Designing an antibody Fv against a nematode LAMTOR4

The target was late endosomal/lysosomal adaptor and MAPK and MTOR activator 4 (LAMTOR4) from Strongyloidea, possibly a single domain of it. The site combined a stretch near the N terminus with neighbouring strands and the C-terminal tail.

Target sequence: MALDANFPFRWQIPDLCGYMVLSDGAILKSGGELSNRENIMPIIEKIMNMANLDVLPNTKFYQITVSYPEHFYAISQSGKYTYIVKRKVHA

Starting Fv: VH: EVQLVQSGPEVKKPGASIKVSCRASGYTSTNASYTWVRQAPGQGLEWMGWISPQSGNTNSAQKFQGRVTMTTDTSTSTAYMEVRSLRSDDTAVYYCARIEADLLEDTDSFYWGQGTLVTVSS VL: DIVMTQSPLSLPVTLGQPASISCRSSRGLVDSNGYRGLNWFQQRPGQSPRRLIHNASTRDSGVPDRFSGSGSRTDFTLKISRVEAEDVGVYYCMQTFDESPTFGQGTKVEIK

The predicted pose of the binder on its target:
Amino acid sequence: MALDANFPFRWQIPDLCGYMVLSDGAILKSGGELSNRENIMPIIEKIMNMANLDVLPNTKFYQITVSYPEHFYAISQSGKYTYIVKRKVHA
Amino acid sequence: EVQLVQSGPEVKKPGASIKVSCRASGYTSTNASYTWVRQAPGQGLEWMGWISPQSGNTNSAQKFQGRVTMTTDTSTSTAYMEVRSLRSDDTAVYYCARIEADLLEDTDSFYWGQGTLVTVSS
Amino acid sequence: DIVMTQSPLSLPVTLGQPASISCRSSRGLVDSNGYRGLNWFQQRPGQSPRRLIHNASTRDSGVPDRFSGSGSRTDFTLKISRVEAEDVGVYYCMQTFDESPTFGQGTKVEIK
Repeated sequence: MALDANFPFRWQIPDLCGYMVLSDGAILKSGGELSNRENIMPIIEKIMNMANLDVLPNTKFYQITVSYPEHFYAISQSGKYTYIVKRKVHA
Repeated sequence: EVQLVQSGPEVKKPGASIKVSCRASGYTSTNASYTWVRQAPGQGLEWMGWISPQSGNTNSAQKFQGRVTMTTDTSTSTAYMEVRSLRSDDTAVYYCARIEADLLEDTDSFYWGQGTLVTVSS
Repeated sequence: DIVMTQSPLSLPVTLGQPASISCRSSRGLVDSNGYRGLNWFQQRPGQSPRRLIHNASTRDSGVPDRFSGSGSRTDFTLKISRVEAEDVGVYYCMQTFDESPTFGQGTKVEIK
């Protein structure tokens, strides 16, 4: 099933393994390894809620990065949209 | 309106190295990569490789492996491509291109630098 | 590497008439999701390349509708419905189906 991971710009931005765009708790767009992964939405919400805790005065995150040895996830918000991207990293 | 401005033309002797810079401005997307393409005089386009400024990952065409290094400096929004051990057949215009994903529209955009002429002669 | 072969390599055209450029790949460029990793670029004399078509048939923003792309698997075509003087230049197909993109040899379009 590896051949079904492609999307229009996959090999023009080759480290981008997958992406998801959320609005109002729903998936608007998704591609690659994050295609229609509704099961990770509660996890993303928990991570964002922890980053928005009011213990840091006058701060709002621009991006949350969750890093692993061979990939990372970047979560960002712009307007009403939440963007989640998965990127490869060479170890 | 993304703009890419490359370093100016250079003349090099065989055996030297060249590092071409590509400064990007006017972009808002972080979902991007840089691609390097060269074109020898009177010849076609040749893909050299790509680099992700977010991950640092690169890949280069097999004929350039071992001779080409691609880097980025995120603080200056500049991509670099270095060719070592230059030969006369490395004489070409070297282009950088920035490819940006628009994840909401599920598409991409392709922006080109003006090209950098590198002449390798004894 | 996937080999991309263009024909013709030189294409003299008459203003206002159609033109057609072919590109053939050594491997199929269509995946099970219908993505076609084939792009067309235009390079006018003395200028940087410009992408015209991506995903085989989708025009980039700002590209005139006289340019159209078609094709499947290994055989792809760029058409110009009515050639204009500004269409002079070299046209390249490029596959982005795998991790090692490759260009065709180019087709030089000139007004006869």

Every structure and outcome here was computed, so effects on binding are plausible estimates rather than measurements. Antibody residues are marked HC (heavy chain) or LC (light chain) and numbered sequentially along each chain; unmarked residues belong to the target. Each design was built on and compared with the current lead, initially the starting Fv.

The first design combined HC L104F, LC D31S and LC Y35H. HC L104 had rested on Y81, LC D31 had grazed L3, and LC Y35 had lain against F7 and P8. Computed binding fell sharply. No reliable pose emerged, leaving the cause unknown.

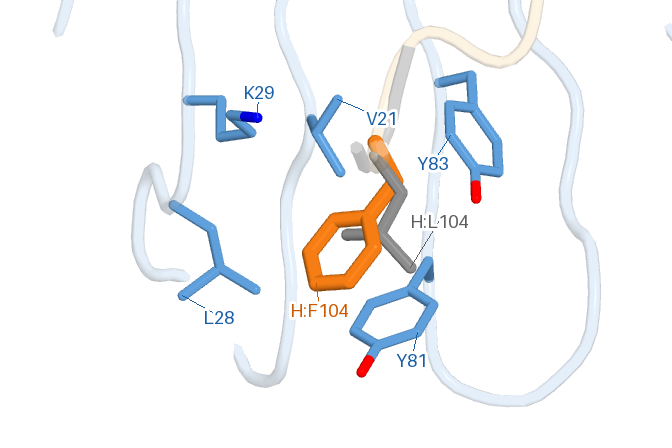
HC L104F, with the old side chain in gray, the new in orange, and target residues including K29, Y81 and Y83 in blue. These views use one predicted model apiece and draw its polar contacts as dashes; the description keeps to bonds found in a majority of the models.

HC L103V shortened a CDR-H3 leucine that touched F9, Y19 and Y83, while LC D98I replaced a residue without steady target contact. The pair scored below the current lead. Its placement was uncertain, although valine may have been too short for this hydrophobic patch.

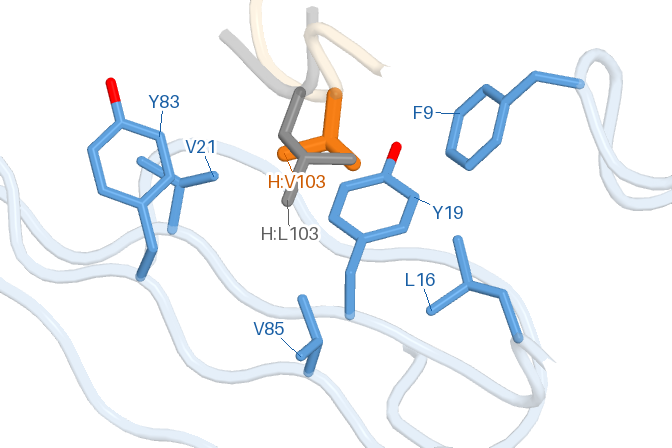
HC L103V with F9, Y19 and Y83.

Next came HC Q54E, where glutamine leaned on R87, and LC E99Y, at a position with no regular partner. Computed binding hardly moved. In a shifted pose, the glutamate met F72 and the tyrosine met R10 and P14, but HC N31 lost its hydrogen bond to R87 and LC Y35 left F7 and P8. Gains and losses apparently cancelled.

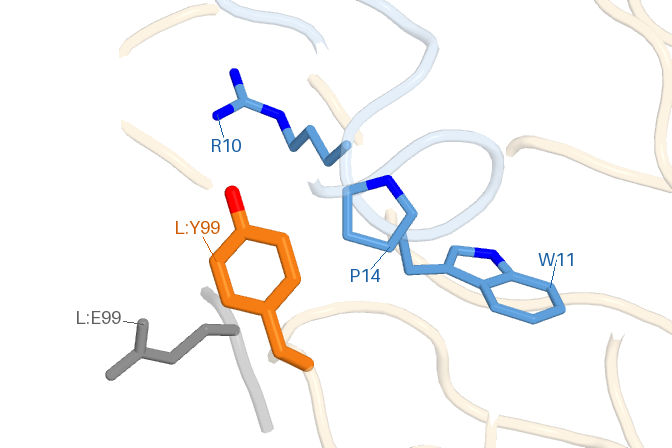
LC E99Y with R10, W11 and P14.

HC L103F altered the leucine on F9, Y19 and Y83, and LC T96P changed a threonine against Q12. This design was predicted to bind better and became the current lead. Proline kept the Q12 contact, while phenylalanine spread across W11, L16, Y19, Y83 and V85. The ring plausibly buried more nonpolar surface, though proline may also have helped by stiffening CDR-L3.

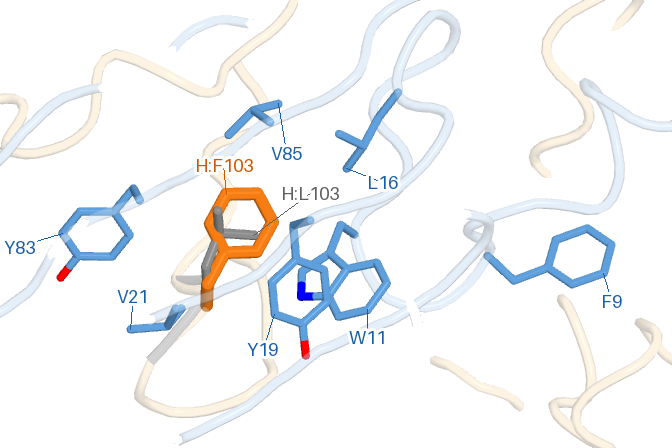
HC L103F with W11, L16, Y19, Y83 and V85.

HC S52, now hydrogen bonded to D15 and R87, was changed in a design pairing HC S52R with LC G37Y, whose glycine had no lasting target contact. The substitutions were predicted to diminish binding greatly, and the Fv could not be placed with confidence. Either bulky newcomer might have crowded its surroundings.

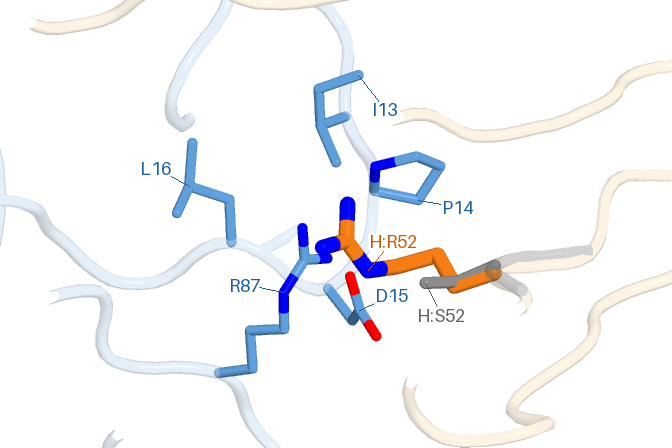
HC S52R near D15 and R87, with the variant laid onto the earlier design's pose.

HC S52A removed the same serine's hydroxyl, and LC Y35L replaced a tyrosine that only brushed R10. The design scored level with the current lead, which was retained. Alanine scarcely reached D15, while the leucine's backbone hydrogen bonded to W11. The serine's bonds were apparently dispensable, or their loss was offset.

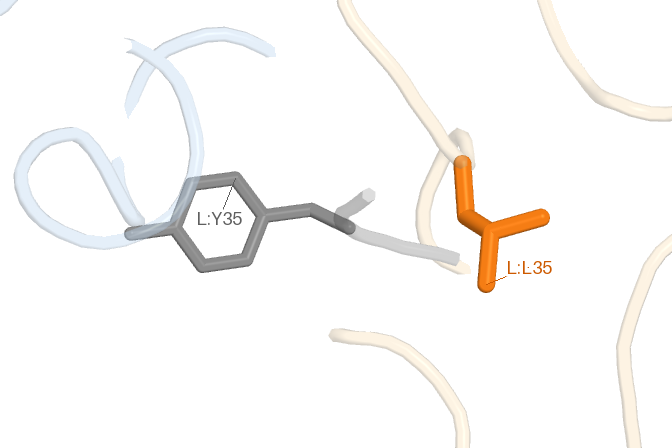
LC Y35L, with the old binder laid onto the new pose and no target residue close enough to draw.

HC N31Y and HC L104D followed. The asparagine had hydrogen bonded to R87; the leucine had touched Y81 and bonded to K29 through its backbone. Computed binding went down. The Fv adopted a different pose, with the tyrosine against F9, W11 and Y83, hydrogen bonding to S76 and W11, and the aspartate paired with K80. These contacts apparently did not repay the loss of the earlier arrangement.

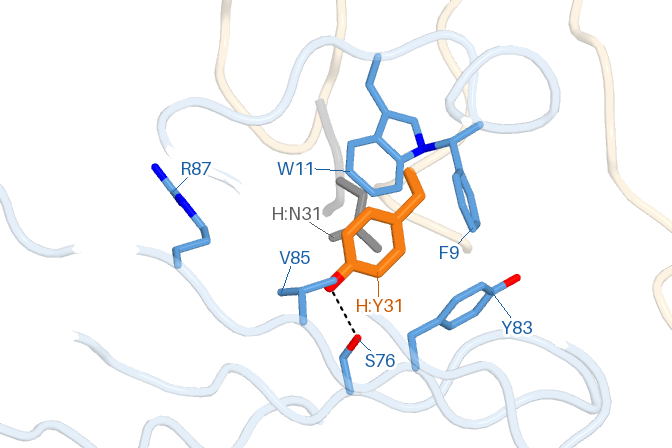
HC N31Y with F9, W11, S76 and Y83.

HC F103L reverted the ring lying on W11, L16, Y19, Y83 and V85, alongside LC P96I next to Q12. Predicted binding was essentially unchanged, and the current lead stayed. Leucine reached only Y19 and Y83, and isoleucine kept Q12. A shift in pose let HC S33 bond to the Q12 backbone and HC Q54 meet R87, perhaps compensating for the smaller side chain.

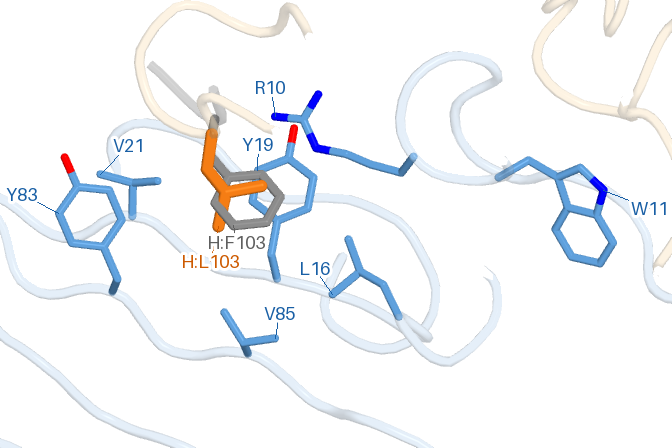
HC F103L with L16, Y19, Y83 and V85.

The substitutions HC E105R, HC D106E and HC D108M all lay in CDR-H3. The old residues made only glancing contacts: HC E105 with K29, HC D106 with W11, Y19 and K29, and HC D108 with F9 through Q12. Together they were predicted to boost binding and were carried forward. Arginine found no steady partner, but glutamate hydrogen bonded to Y19 and lay along K29, and methionine covered P8, F9 and Q12. Longer reach and a nonpolar chain beside F9 probably helped, though their shares could not be separated.

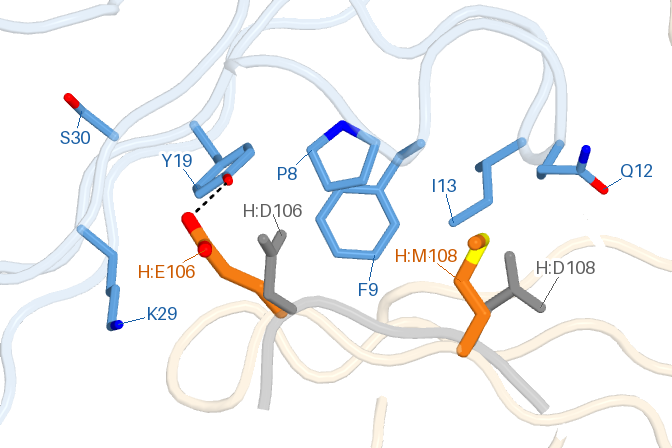
HC D106E and HC D108M with P8, F9, Q12, Y19 and K29.

HC F103W enlarged the ring on F9, L16, Y19, Y83 and V85. It came with LC R36E, where arginine touched W11, and LC F97M, where phenylalanine touched W11, Q12 and P14. The design was predicted to bind worse. Tryptophan added I13, but glutamate nearly left W11, methionine kept only W11, and LC N39 lost its bond to Q12. The weakened LC contacts may have outweighed any gain.

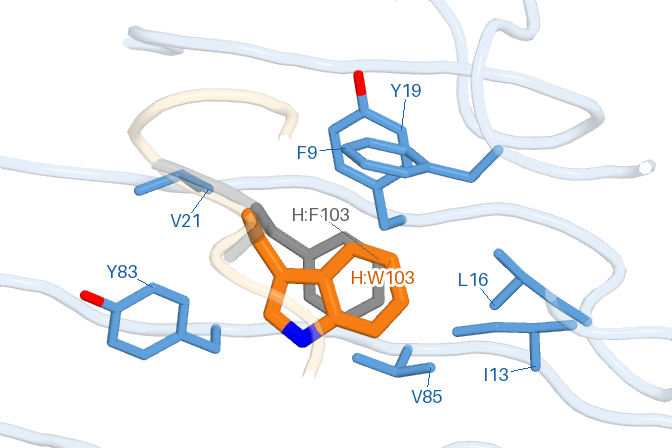
HC F103W with F9, I13, L16, Y19 and Y83.

HC S33R replaced a serine against P14, while LC N55D changed an asparagine hydrogen bonded to Q12 and the P8 backbone. This pair scored below the current lead. Arginine reached the Q12 backbone, but aspartate lost the asparagine's bonds. Unlike an amide, a carboxylate cannot donate a hydrogen bond, a likely source of the cost.

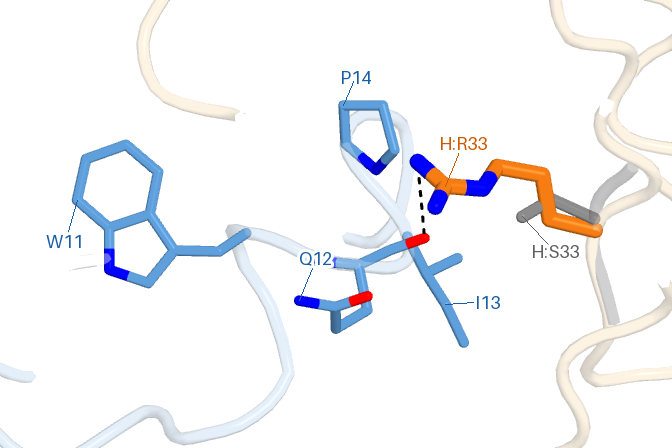
HC S33R with Q12, I13 and P14.

HC F103P and HC L104F altered the ring on the patch around Y19 and the adjacent leucine on Y81. Computed binding dropped steeply, with no trustworthy pose. Proline may have both uncovered the patch and distorted the loop, although HC L104F had also appeared in an earlier design without a reliable pose.

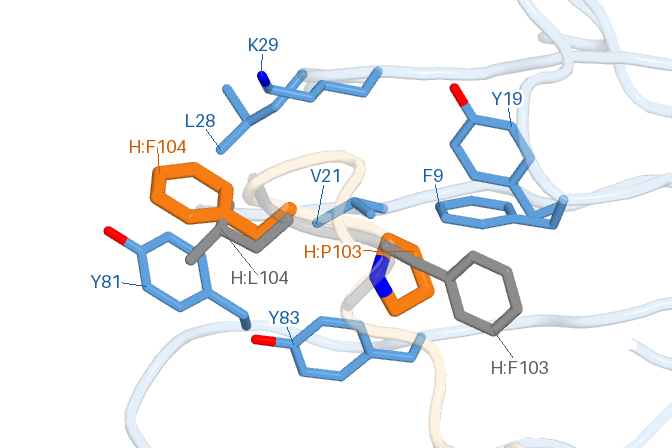
HC F103P and HC L104F with F9, Y19, Y81 and Y83.

HC S33E, at the serine beside P14, was joined by HC E106L, at the glutamate engaging Y19 and K29. The result was predicted to bind much worse. The new glutamate formed a salt bridge with R87 but sat close to the like-charged D15. Leucine touched F9 and Y19 without the hydrogen bond, and HC F103 slipped off Y83. Repulsion and lost bonding probably both contributed.

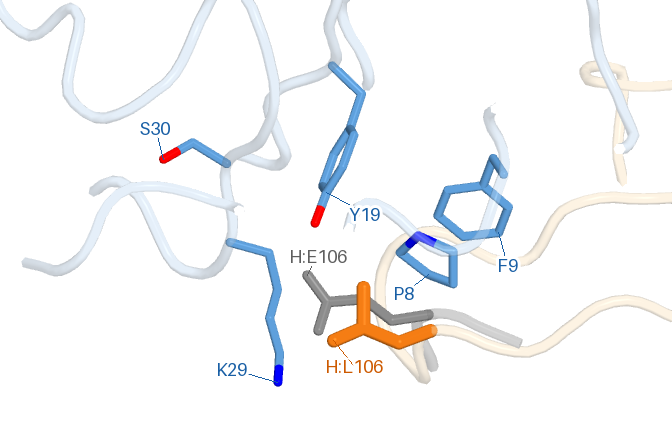
HC E106L with F9, Y19 and K29.

HC N31D changed an asparagine by then barely reaching V85 and R87, and HC A101V enlarged an alanine on F9. Computed binding went up, making this the current lead. Aspartate formed a salt bridge with R87, and valine touched I13 as well as F9. Charge pairing and fuller packing were both reasonable explanations.

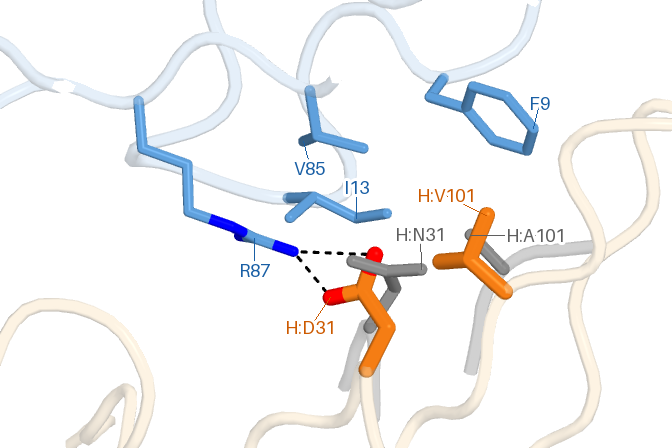
HC A101V and HC N31D with F9, I13, V85 and R87.

HC V101A, HC F103L and HC E106D restored starting residues. Valine had touched F9 and I13, phenylalanine the patch around Y19, and glutamate P8, Y19 and K29. The design scored far below the current lead. Alanine kept the same partners, but leucine lost L16 and V85, and aspartate traded the Y19 bond for a salt bridge with K29. Shortening these side chains together presumably loosened CDR-H3's fit.

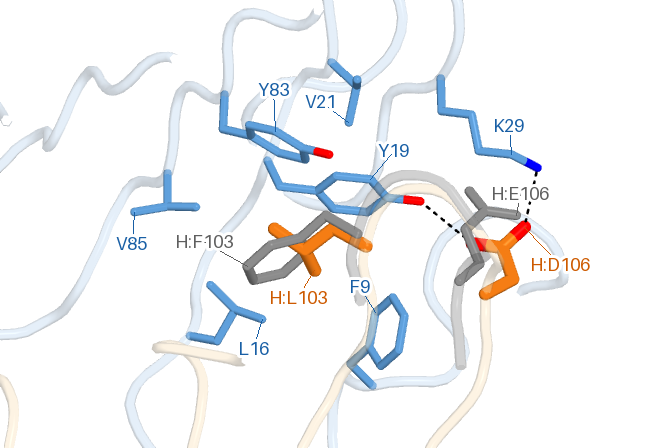
HC F103L and HC E106D with L16, Y19, K29 and V85.

HC N57D replaced an asparagine bonded to the backbone of K88 and H90, while LC Y35L changed a tyrosine skimming R10 and W11. The pair was predicted to bind better and was kept. Aspartate hydrogen bonded to H90 and lay against it, leucine stayed peripheral, and HC I99 gained I13. An acid may suit the histidine, but its effect was not isolated.

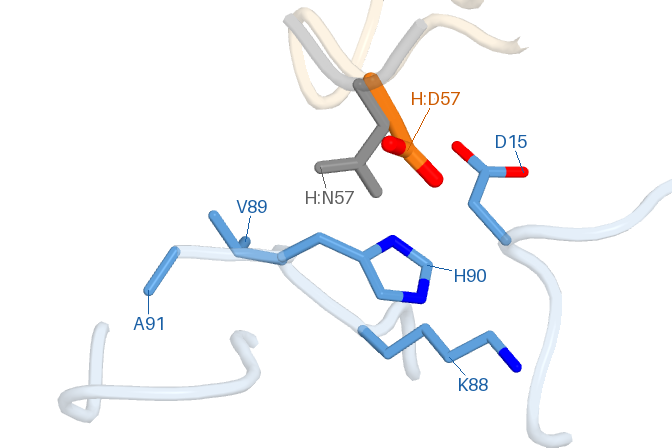
HC N57D with K88, V89 and H90.

LC G34S and LC D98L both changed residues at the fringe of W11. They were predicted to diminish binding. Serine grazed R10, and leucine settled on W11 and P14, while LC F97 lost P14. The leucine may simply have displaced its neighbour, or the loop may have needed glycine's flexibility.

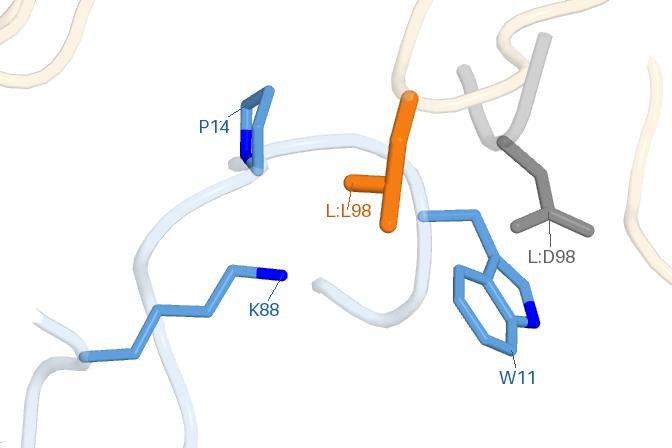
LC D98L with W11, P14 and K88.

HC D31E lengthened the acid paired with R87, and HC S33Y enlarged a serine just reaching I13. Computed binding went down. The salt bridge survived, and tyrosine touched I13 and P14 and bonded to the Q12 backbone, but HC I99 lost I13. The ring may have crowded this spot, though the contacts did not clearly explain the decline.

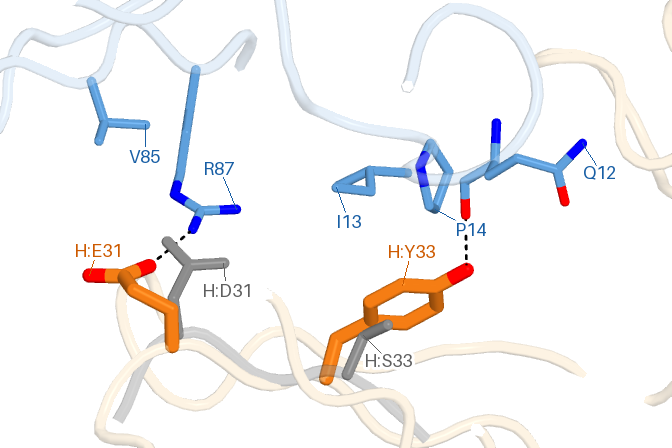
HC S33Y and HC D31E with Q12, I13, P14 and R87.

The best design was the one that introduced HC N57D and LC Y35L. It also carried HC N31D, HC A101V, HC L103F, HC E105R, HC D106E, HC D108M and LC T96P. It was predicted to bind far better than the starting Fv, with a confidently modelled interface.

Final Fv: VH: EVQLVQSGPEVKKPGASIKVSCRASGYTSTDASYTWVRQAPGQGLEWMGWISPQSGDTNSAQKFQGRVTMTTDTSTSTAYMEVRSLRSDDTAVYYCARIEVDFLRETMSFYWGQGTLVTVSS VL: DIVMTQSPLSLPVTLGQPASISCRSSRGLVDSNGLRGLNWFQQRPGQSPRRLIHNASTRDSGVPDRFSGSGSRTDFTLKISRVEAEDVGVYYCMQPFDESPTFGQGTKVEIK

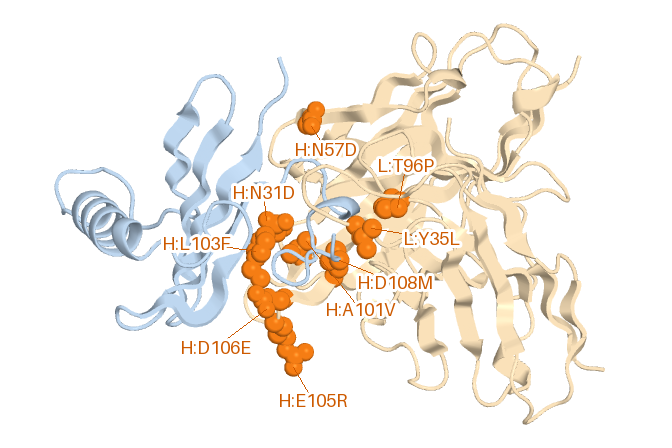
The final complex, with the target pale blue, the Fv pale orange, and side chains that differ from the start as orange spheres.

The predictions favored nonpolar CDR-H3 side chains over the surface formed by F9, I13, L16, Y19, Y81, Y83 and V85: HC V101, HC F103, HC L104 and HC M108. Around it they favored HC E106 reaching Y19, and short acids at HC D31 for R87 and HC D57 for H90. Small hydroxyl side chains, HC S52 and HC S55, served D15, although alanine was tolerated in place of HC S52. The stretch from P8 to P14 was held by the amides of LC N39 and LC N55 and by packing from LC R36 and LC F97.

They disfavored designs that enlarged or charged HC S33, put arginine at HC S52, replaced HC L104, put valine or proline at HC position 103, or made LC D98 hydrophobic. Because substitutions always came in groups, these preferences remain inferences, and new contacts often brought no predicted gain when established ones were lost.